Engineer: The site on deoxyuridine 5'-triphosphate nucleotidohydrolase from Alphaproteobacteria mixes exposed hydrophobic side chains with charged residues and backbone groups, spread over strands and loops. How does a helical minibinder cover the greasy parts while satisfying the polar ones?

The target is: MTQPPSPAIRFLRLDGNTDLPIPTYATAGAAGFDLRAAVPAGEPTVLLPGQRLLVPVGFAVALPPGLEMQVRPRSGLAVNHGVTVLNSPGTVDCDYRGPLAVCLINLGSEPFPIRRGDRIAQAIIAPAPQYPLVEAESLDATERGEGGFGSTGLS

The starting binder, 71 residues long, is: QRPLSPAEVEFYQFQSNSAARVLKTLIEKASGEHKAEAQRMFKIFAQYVKQKRFQDAKDQAVELYRYLKSQ

Here is the predicted structure of the unmutated complex.
């Protein structure tokens, strides 16, 4: 079976996620898209101060070869609640097919409620080329930049 | 009401267990009547988790956390 590479980021809906929309870019110029919490509906999931939690997103993803997804904090959660993505930027490899999840941490002083569909992180898509990794016996000498440090400050 | 998947049950169990370890450490550092009350509160939390009453466990954990931090 042959299928040409897709230029799209493909989301596979996982069991228990019959309702959350796939992520979207908020504007034509948006660098990323929000990830929503696929926690149970109804009652919030509370993240106590100092806790970290791997929060399900409800999708798996397929990235085209040569790309990665980076999972990053939302500034509003960080500023207003002290909640961030612990391993930011979290790299999702193009061959990863497991469930997407966000590792949140509460660095604030108050418990943080998470409700189903809350936007808990953002993601960007970035090039991630793979080059051979080789051991070298020595490294070539270089001139750092265009003349080294301080070359622009005196003349 | 949508049913909890095995992954979701594990998620709440993991959350509860990590909270329990932190709370136990705080209880061990407490003394006197403060510690005795915290231990009583912890039993209630643990019972909720055992019963898979995860929302109640979270509420009890918050109350216990606040109690422990007050003194």
């Amino acid at each position: 079976m042959t299928q040409p590479p897709s230029p799209a980021i493909r989301f596979l809906r996982l069991d228990g996620n019959t309702d959350l929309p796939i992520p979207t870019y908020a504007t034509a110029g948006a660098a990323g898209f929000d990830l929503r919490a696929a926690v149970p509906a109804g009652e919030p999931t509370v993240l106590l101060p100092g806790q970290r939690l791997l929060v399900p997103v409800g999708f798996a993803v397929a990235l085209p070869p040569g790309l990665e997804m980076q999972v990053r904090p939302r500034s509003g959660l960080a500023v207003n609640h002290g909640v961030t993505v612990l391993n930011s930027p979290g790299t999702v490899d193009c061959d990863y097919r497991g469930p997407l999840a966000v590792c949140l941490i509460n660095l604030g002083s108050e418990p943080f409620p998470i409700r189903r569909g809350d936007r808990i992180a953002q993601a960007i898509i970035a090039p991630a080329p793979q080059y051979p990794l080789v051991e070298a016996e020595s490294l070539d000498a270089t001139e750092r930049g265009e003349g080294g440090f301080g070359s622009t400050g005196l003349s | 009401q949508r049913p909890l998947s095995p992954a979701e049950v594990e998620f709440y169990q993991f959350q509860s267990n990590s909270a329990a370890r932190v709370l136990k450490t705080l209880i061990e550092k407490a003394s006197g009547e403060h510690k005795a009350e915290a231990q009583r509160m912890f039993k209630i939390f643990a019972q909720y988790v055992k019963q898979k009453r995860f929302q109640d466990a979270k509420d009890q954990a918050v109350e216990l956390y606040r109690y422990l931090k007050s003194q």

Analyst: We can compare substitutions in the binder with the working design, the best so far. Structures and binding effects alike are computed, and none has been tested experimentally.

Engineer: Take Y12P with S18R. In the first helix, Y12 rests on the target's P40 and T45 and hydrogen-bonds to T45, while S18 has no steady contact.

Analyst: Predicted binding is reduced, and no reliable pose emerges. Proline removes the tyrosine's ring and hydroxyl and may disturb the helix, but arginine's added bulk could also contribute.

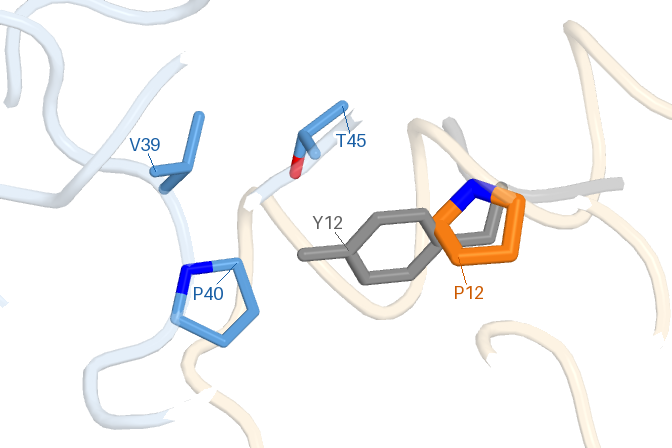
Y12P, overlaid on the earlier pose near target V39, P40 and T45, with the old side chain gray, the new one orange and target residues blue. In every panel, a dashed line is a polar contact in that particular model; the discussion ignores those that don't recur across predictions.

Engineer: What about E8A with A19Q? E8 grazes the target's A38 and P40, and A19 its L48 and Q51.

Analyst: Predicted affinity falls, with the binder's placement uncertain. Such light contacts explain little, though glutamine may need more room than position 19 offers.

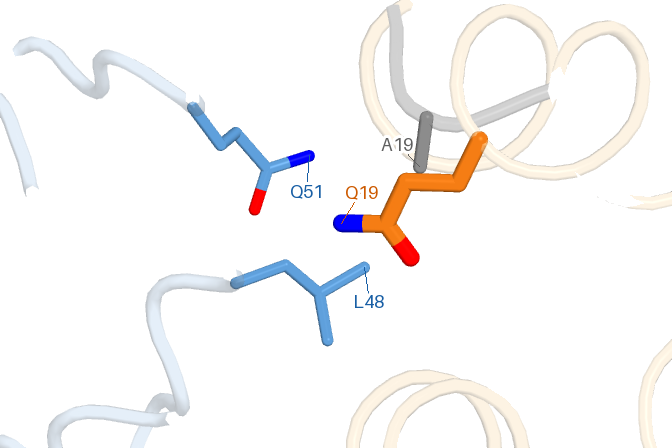
A19Q with target L48 and Q51.

Engineer: Now Q15K with Y67F. Q15 hydrogen-bonds to the target's V46 backbone and Q51, and lies against L53. Y67, in the third helix, makes no lasting contact.

Analyst: The modelled interface improves greatly, and both substitutions enter the working design. K15 packs against target T45 and L53, with a backbone hydrogen bond to Q51, while F67 stays off the interface. The pose shifts, bringing binder E8, F14 and S18 against target P40, L53 and Q51, respectively. Lysine's long methylene chain may help seat the helix, but this step cannot divide the credit.

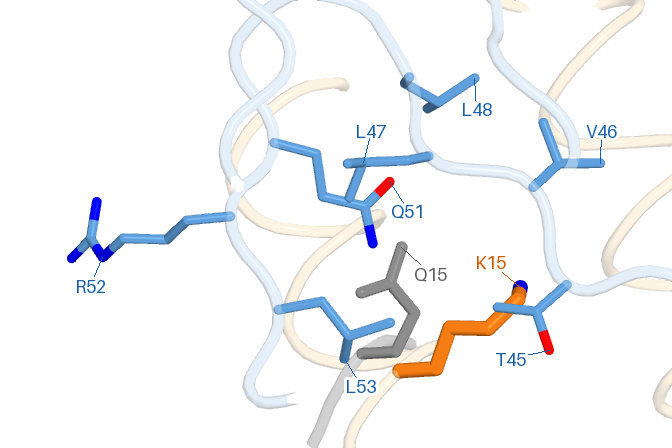
Q15K with target T45, V46, L48, Q51 and L53.

Engineer: Next comes A19M with K58Q. A19 just brushes target L48 and Q51, and K58, in the third helix, leans on target V46.

Analyst: Predicted binding is sharply reduced, and the complex has no trustworthy pose. Methionine might crowd the interface, or the lysine contact might be missed.

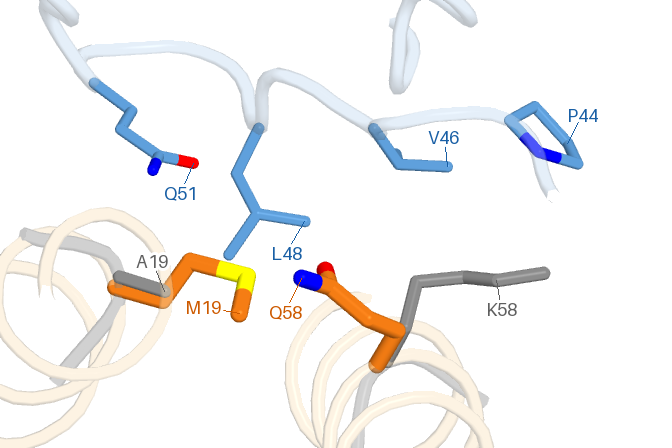
K58Q and A19M, overlaid on the earlier pose near target P44, V46, L48 and Q51.

Engineer: And F11Y with L23F? F11 nestles among the target's V39, P40, T45, L53 and P56, while L23 meets its L48.

Analyst: Predicted affinity falls steeply, leaving the binding geometry unresolved. A hydroxyl could be costly in that largely nonpolar patch, and a ring at 23 may fit poorly.

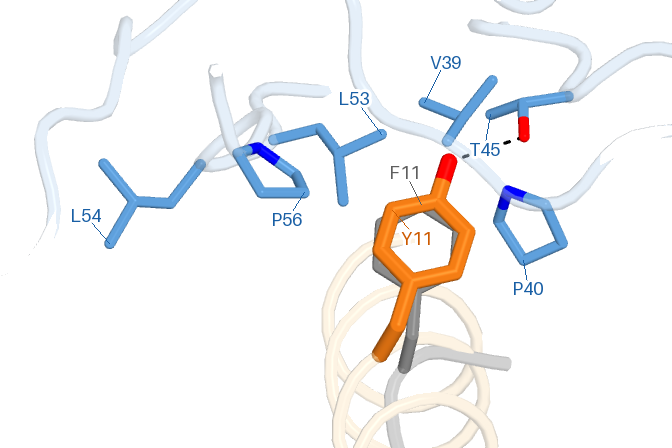
F11Y among target V39, P40, T45, L53, L54 and P56.

Engineer: What does V22M do alone? V22 sits against target Q51.

Analyst: The modelled interface deteriorates badly. M22 contacts target L48 instead, suggesting that compact valine fits beside Q51 in a way the longer, flexible chain cannot.

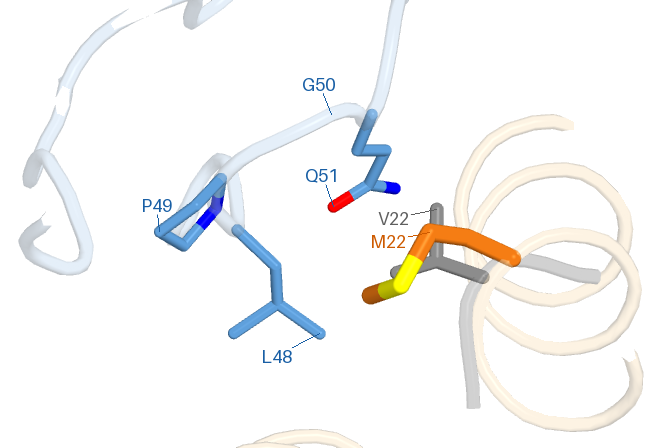
V22M with target L48, P49, G50 and Q51.

Engineer: Consider Q1N with Y12R. The terminal Q1 has no stable partner, and Y12 now rests on target P40.

Analyst: Predicted binding is greatly reduced. N1 remains free and R12 still reaches P40, so the contacts alone don't explain it. An aromatic face may suit that proline better than a charged chain, though position 12 isn't isolated here.

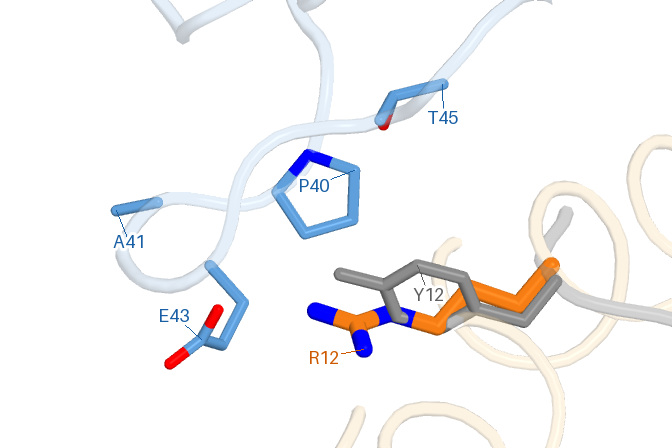
Y12R with target P40, A41, E43 and T45.

Engineer: How about S18Y? In the working design, S18 touches target Q51 and hydrogen-bonds to the R52 backbone.

Analyst: There is a large fall in predicted affinity, and no dependable pose. Serine probably works by placing a hydroxyl close to the strand, a spacing that bulky tyrosine cannot keep.

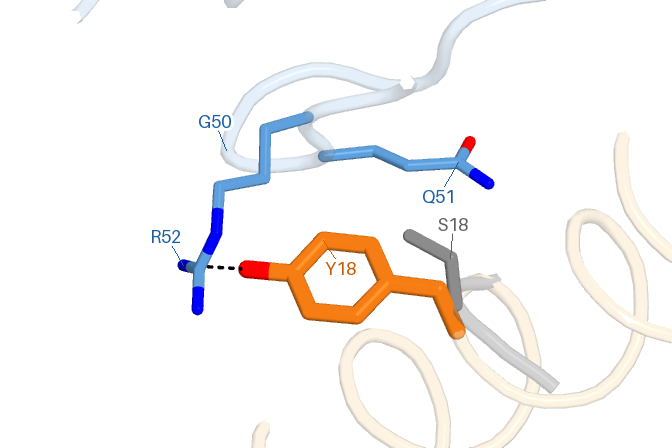
S18Y with target G50, Q51 and R52.

Engineer: Then F11W with A19I? F11 occupies the target patch between V39 and P56, and A19 skims its L48 and Q51.

Analyst: The modelled interface deteriorates severely, with no convincing placement. Both substitutions add volume, so either could prevent the helix from lying close.

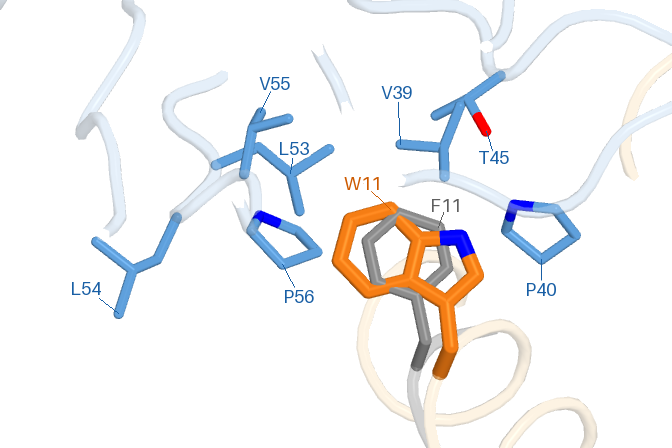
F11W among target V39, P40, T45, L53, L54, V55 and P56.

Engineer: Take L23W by itself, replacing the leucine against target L48.

Analyst: Predicted binding is much reduced, and the pose becomes uncertain. Tryptophan is hydrophobic too, so its size and shape are the likelier trouble.

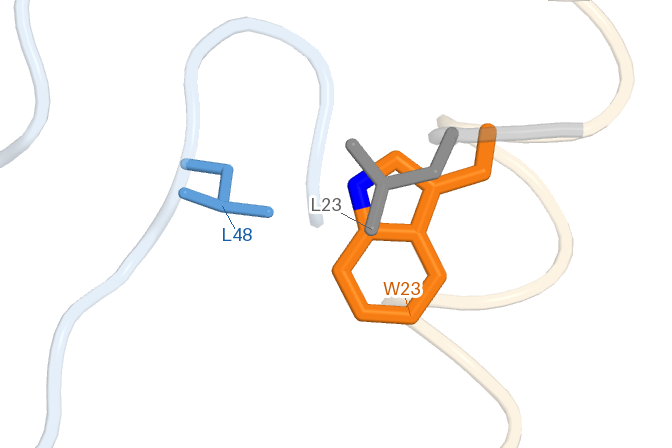
L23W beside target L48.

Engineer: In the third helix, what about Y65V with R66Q? Y65 covers target L48, P49 and P111, and R66 grazes P111.

Analyst: Predicted affinity falls heavily, without a credible pose. Valine probably cannot span those loops as the ring does, although losing arginine may matter too.

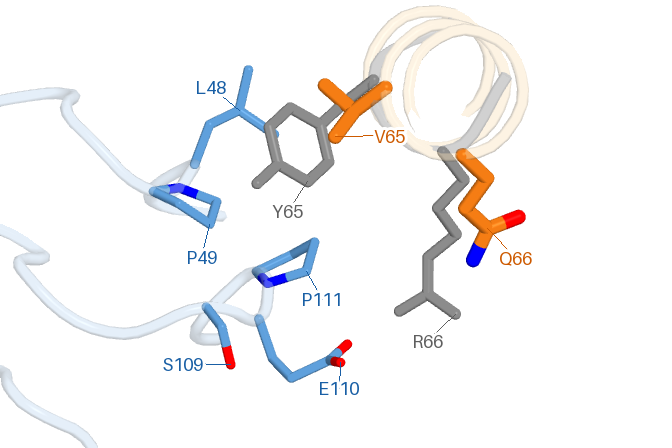
Y65V and R66Q, overlaid on the earlier pose near target L48, P49, S109, E110 and P111.

Engineer: Suppose A19I comes with L23I. A19 lightly touches target L48 and Q51, and L23 packs against L48.

Analyst: The modelled interface deteriorates considerably. I19 now presses on L48, I23 hardly reaches it, and binder K15 loses its backbone hydrogen bond to Q51. The extra bulk at 19 may displace the helix, or isoleucine's branching may suit 23 poorly.

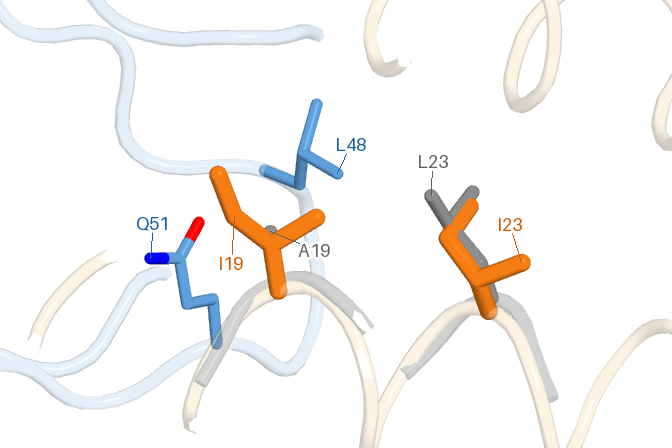
A19I and L23I with target L48 and Q51.

Engineer: What of V62I, where the third helix rests on target V46?

Analyst: Predicted binding is improved, so I62 joins the working design. It keeps the V46 contact, and binder K15 now packs there too. One extra carbon plausibly tightens the packing around that valine.

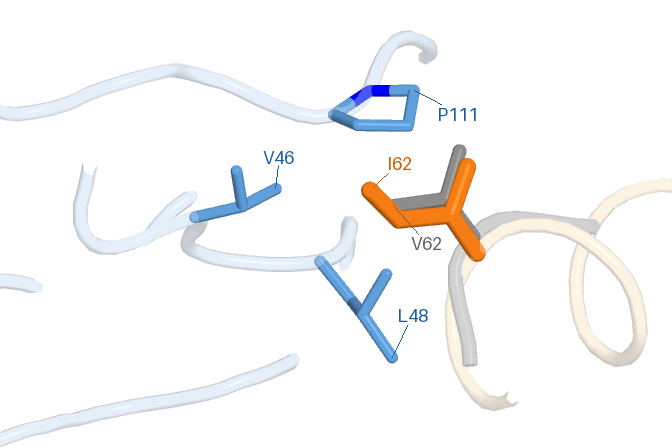
V62I with target V46, L48 and P111.

Engineer: And R21A? R21 lies near the target's R52, another positive charge.

Analyst: Predicted affinity falls. A21 has no steady contact, and removing a repulsion doesn't account for the loss. Arginine may support the binder's helix or solvent-facing surface, but that is conjecture.

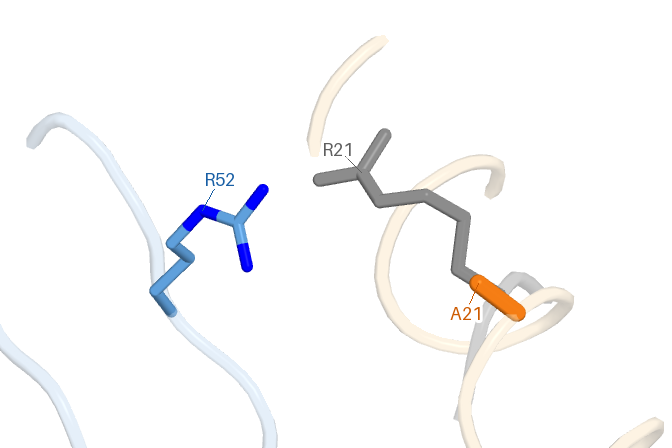
R21A near target R52.

Engineer: How does K24Q fare? K24 has no consistent contact with the target.

Analyst: Predicted binding is essentially unchanged, and K24 stays. Q24 makes no steady contact either, which probably explains the tolerance.

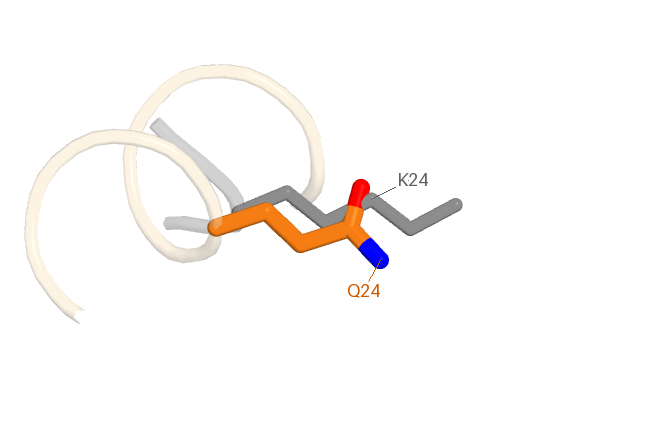
K24Q, with no target residue close enough to be drawn.

Engineer: Now K15R with L23F. K15 lies along target T45, V46 and L53, with a backbone hydrogen bond to Q51, and L23 contacts target L48.

Analyst: The modelled interface deteriorates markedly. R15 keeps Q51 and L53 but loses T45 and V46, and binder K58 also leaves V46. F23 still meets L48. Arginine's broad tip may fit less neatly than lysine, though the ring at 23 is also suspect.

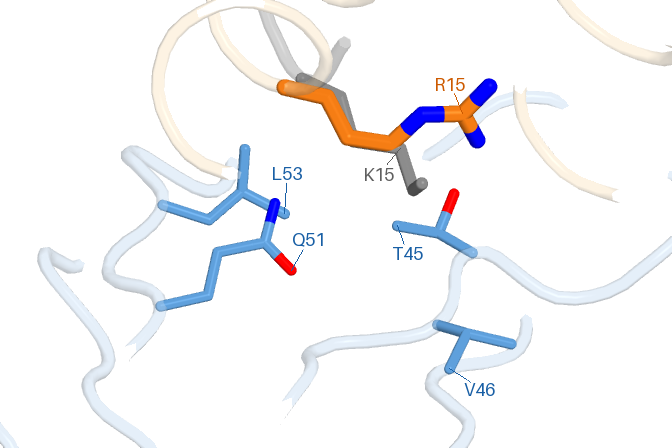
K15R with target T45, V46, Q51 and L53.

Engineer: What about K58Q alone? K58 forms a salt bridge with target E43 and leans on V46.

Analyst: Predicted affinity rises, and the substitution is kept. Q58 hydrogen-bonds to the target backbone at P44 and V46, and packs against T45 and V46. An amide can both donate and accept hydrogen bonds, which seems worth more here than the salt bridge. This points toward A19M as the problem in their earlier pairing, although that design lacked I62.

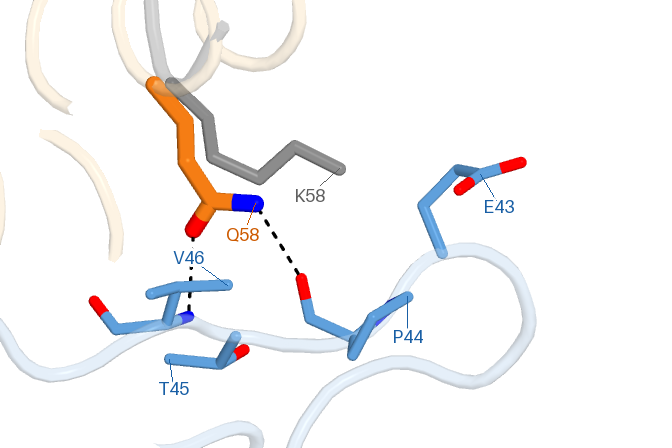
K58Q with target E43, P44, T45 and V46.

Engineer: Which design comes out best overall?

Analyst: The one carrying Q15K, Y67F, V62I and K58Q. Its predicted binding is greatly improved over the start, with a confidently modelled interface.

Its sequence is: QRPLSPAEVEFYQFKSNSAARVLKTLIEKASGEHKAEAQRMFKIFAQYVKQKRFQDAQDQAIELYRFLKSQ

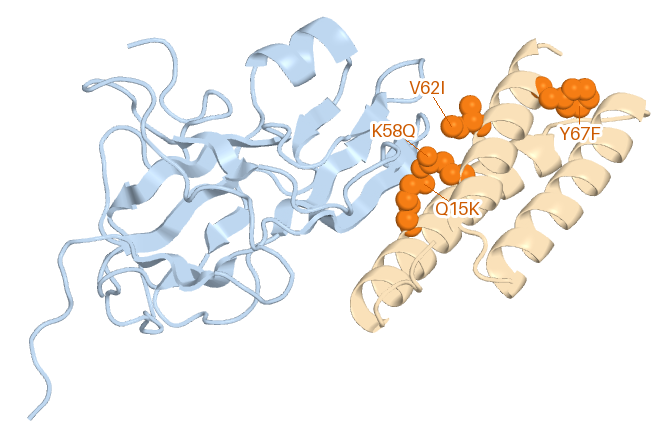
The final complex, with the target pale blue, the binder pale orange and side chains that differ from the start as orange spheres.

Engineer: So what does this target want from a binder?

Analyst: The predictions favor two closely fitted helices. In the binder's first helix, F11 covers the target's hydrophobic patch around L53 and P56, Y12 lies on P40, and K15 runs along T45, V46 and L53. Position 18 favors a small hydrogen-bonding residue for the target's R52 backbone, 22 a compact valine beside Q51, and 23 a leucine against L48. Binder R21 is worth retaining despite the neighboring like charge.

In the third helix, they favor an amide at 58 for the target's P44 and V46 backbone, isoleucine at 62 against V46, and a ring at 65 over L48 and P49. Binder R66 adds a salt bridge to target E110. The preferences at 11, 12, 15, 65 and 66 are less certain because they come from paired substitutions.

Above all, the predictions argue against extra bulk along the first helix's contact face. Larger side chains at 18, 22 and 23 each lower predicted affinity on their own, as does every pair that enlarges A19.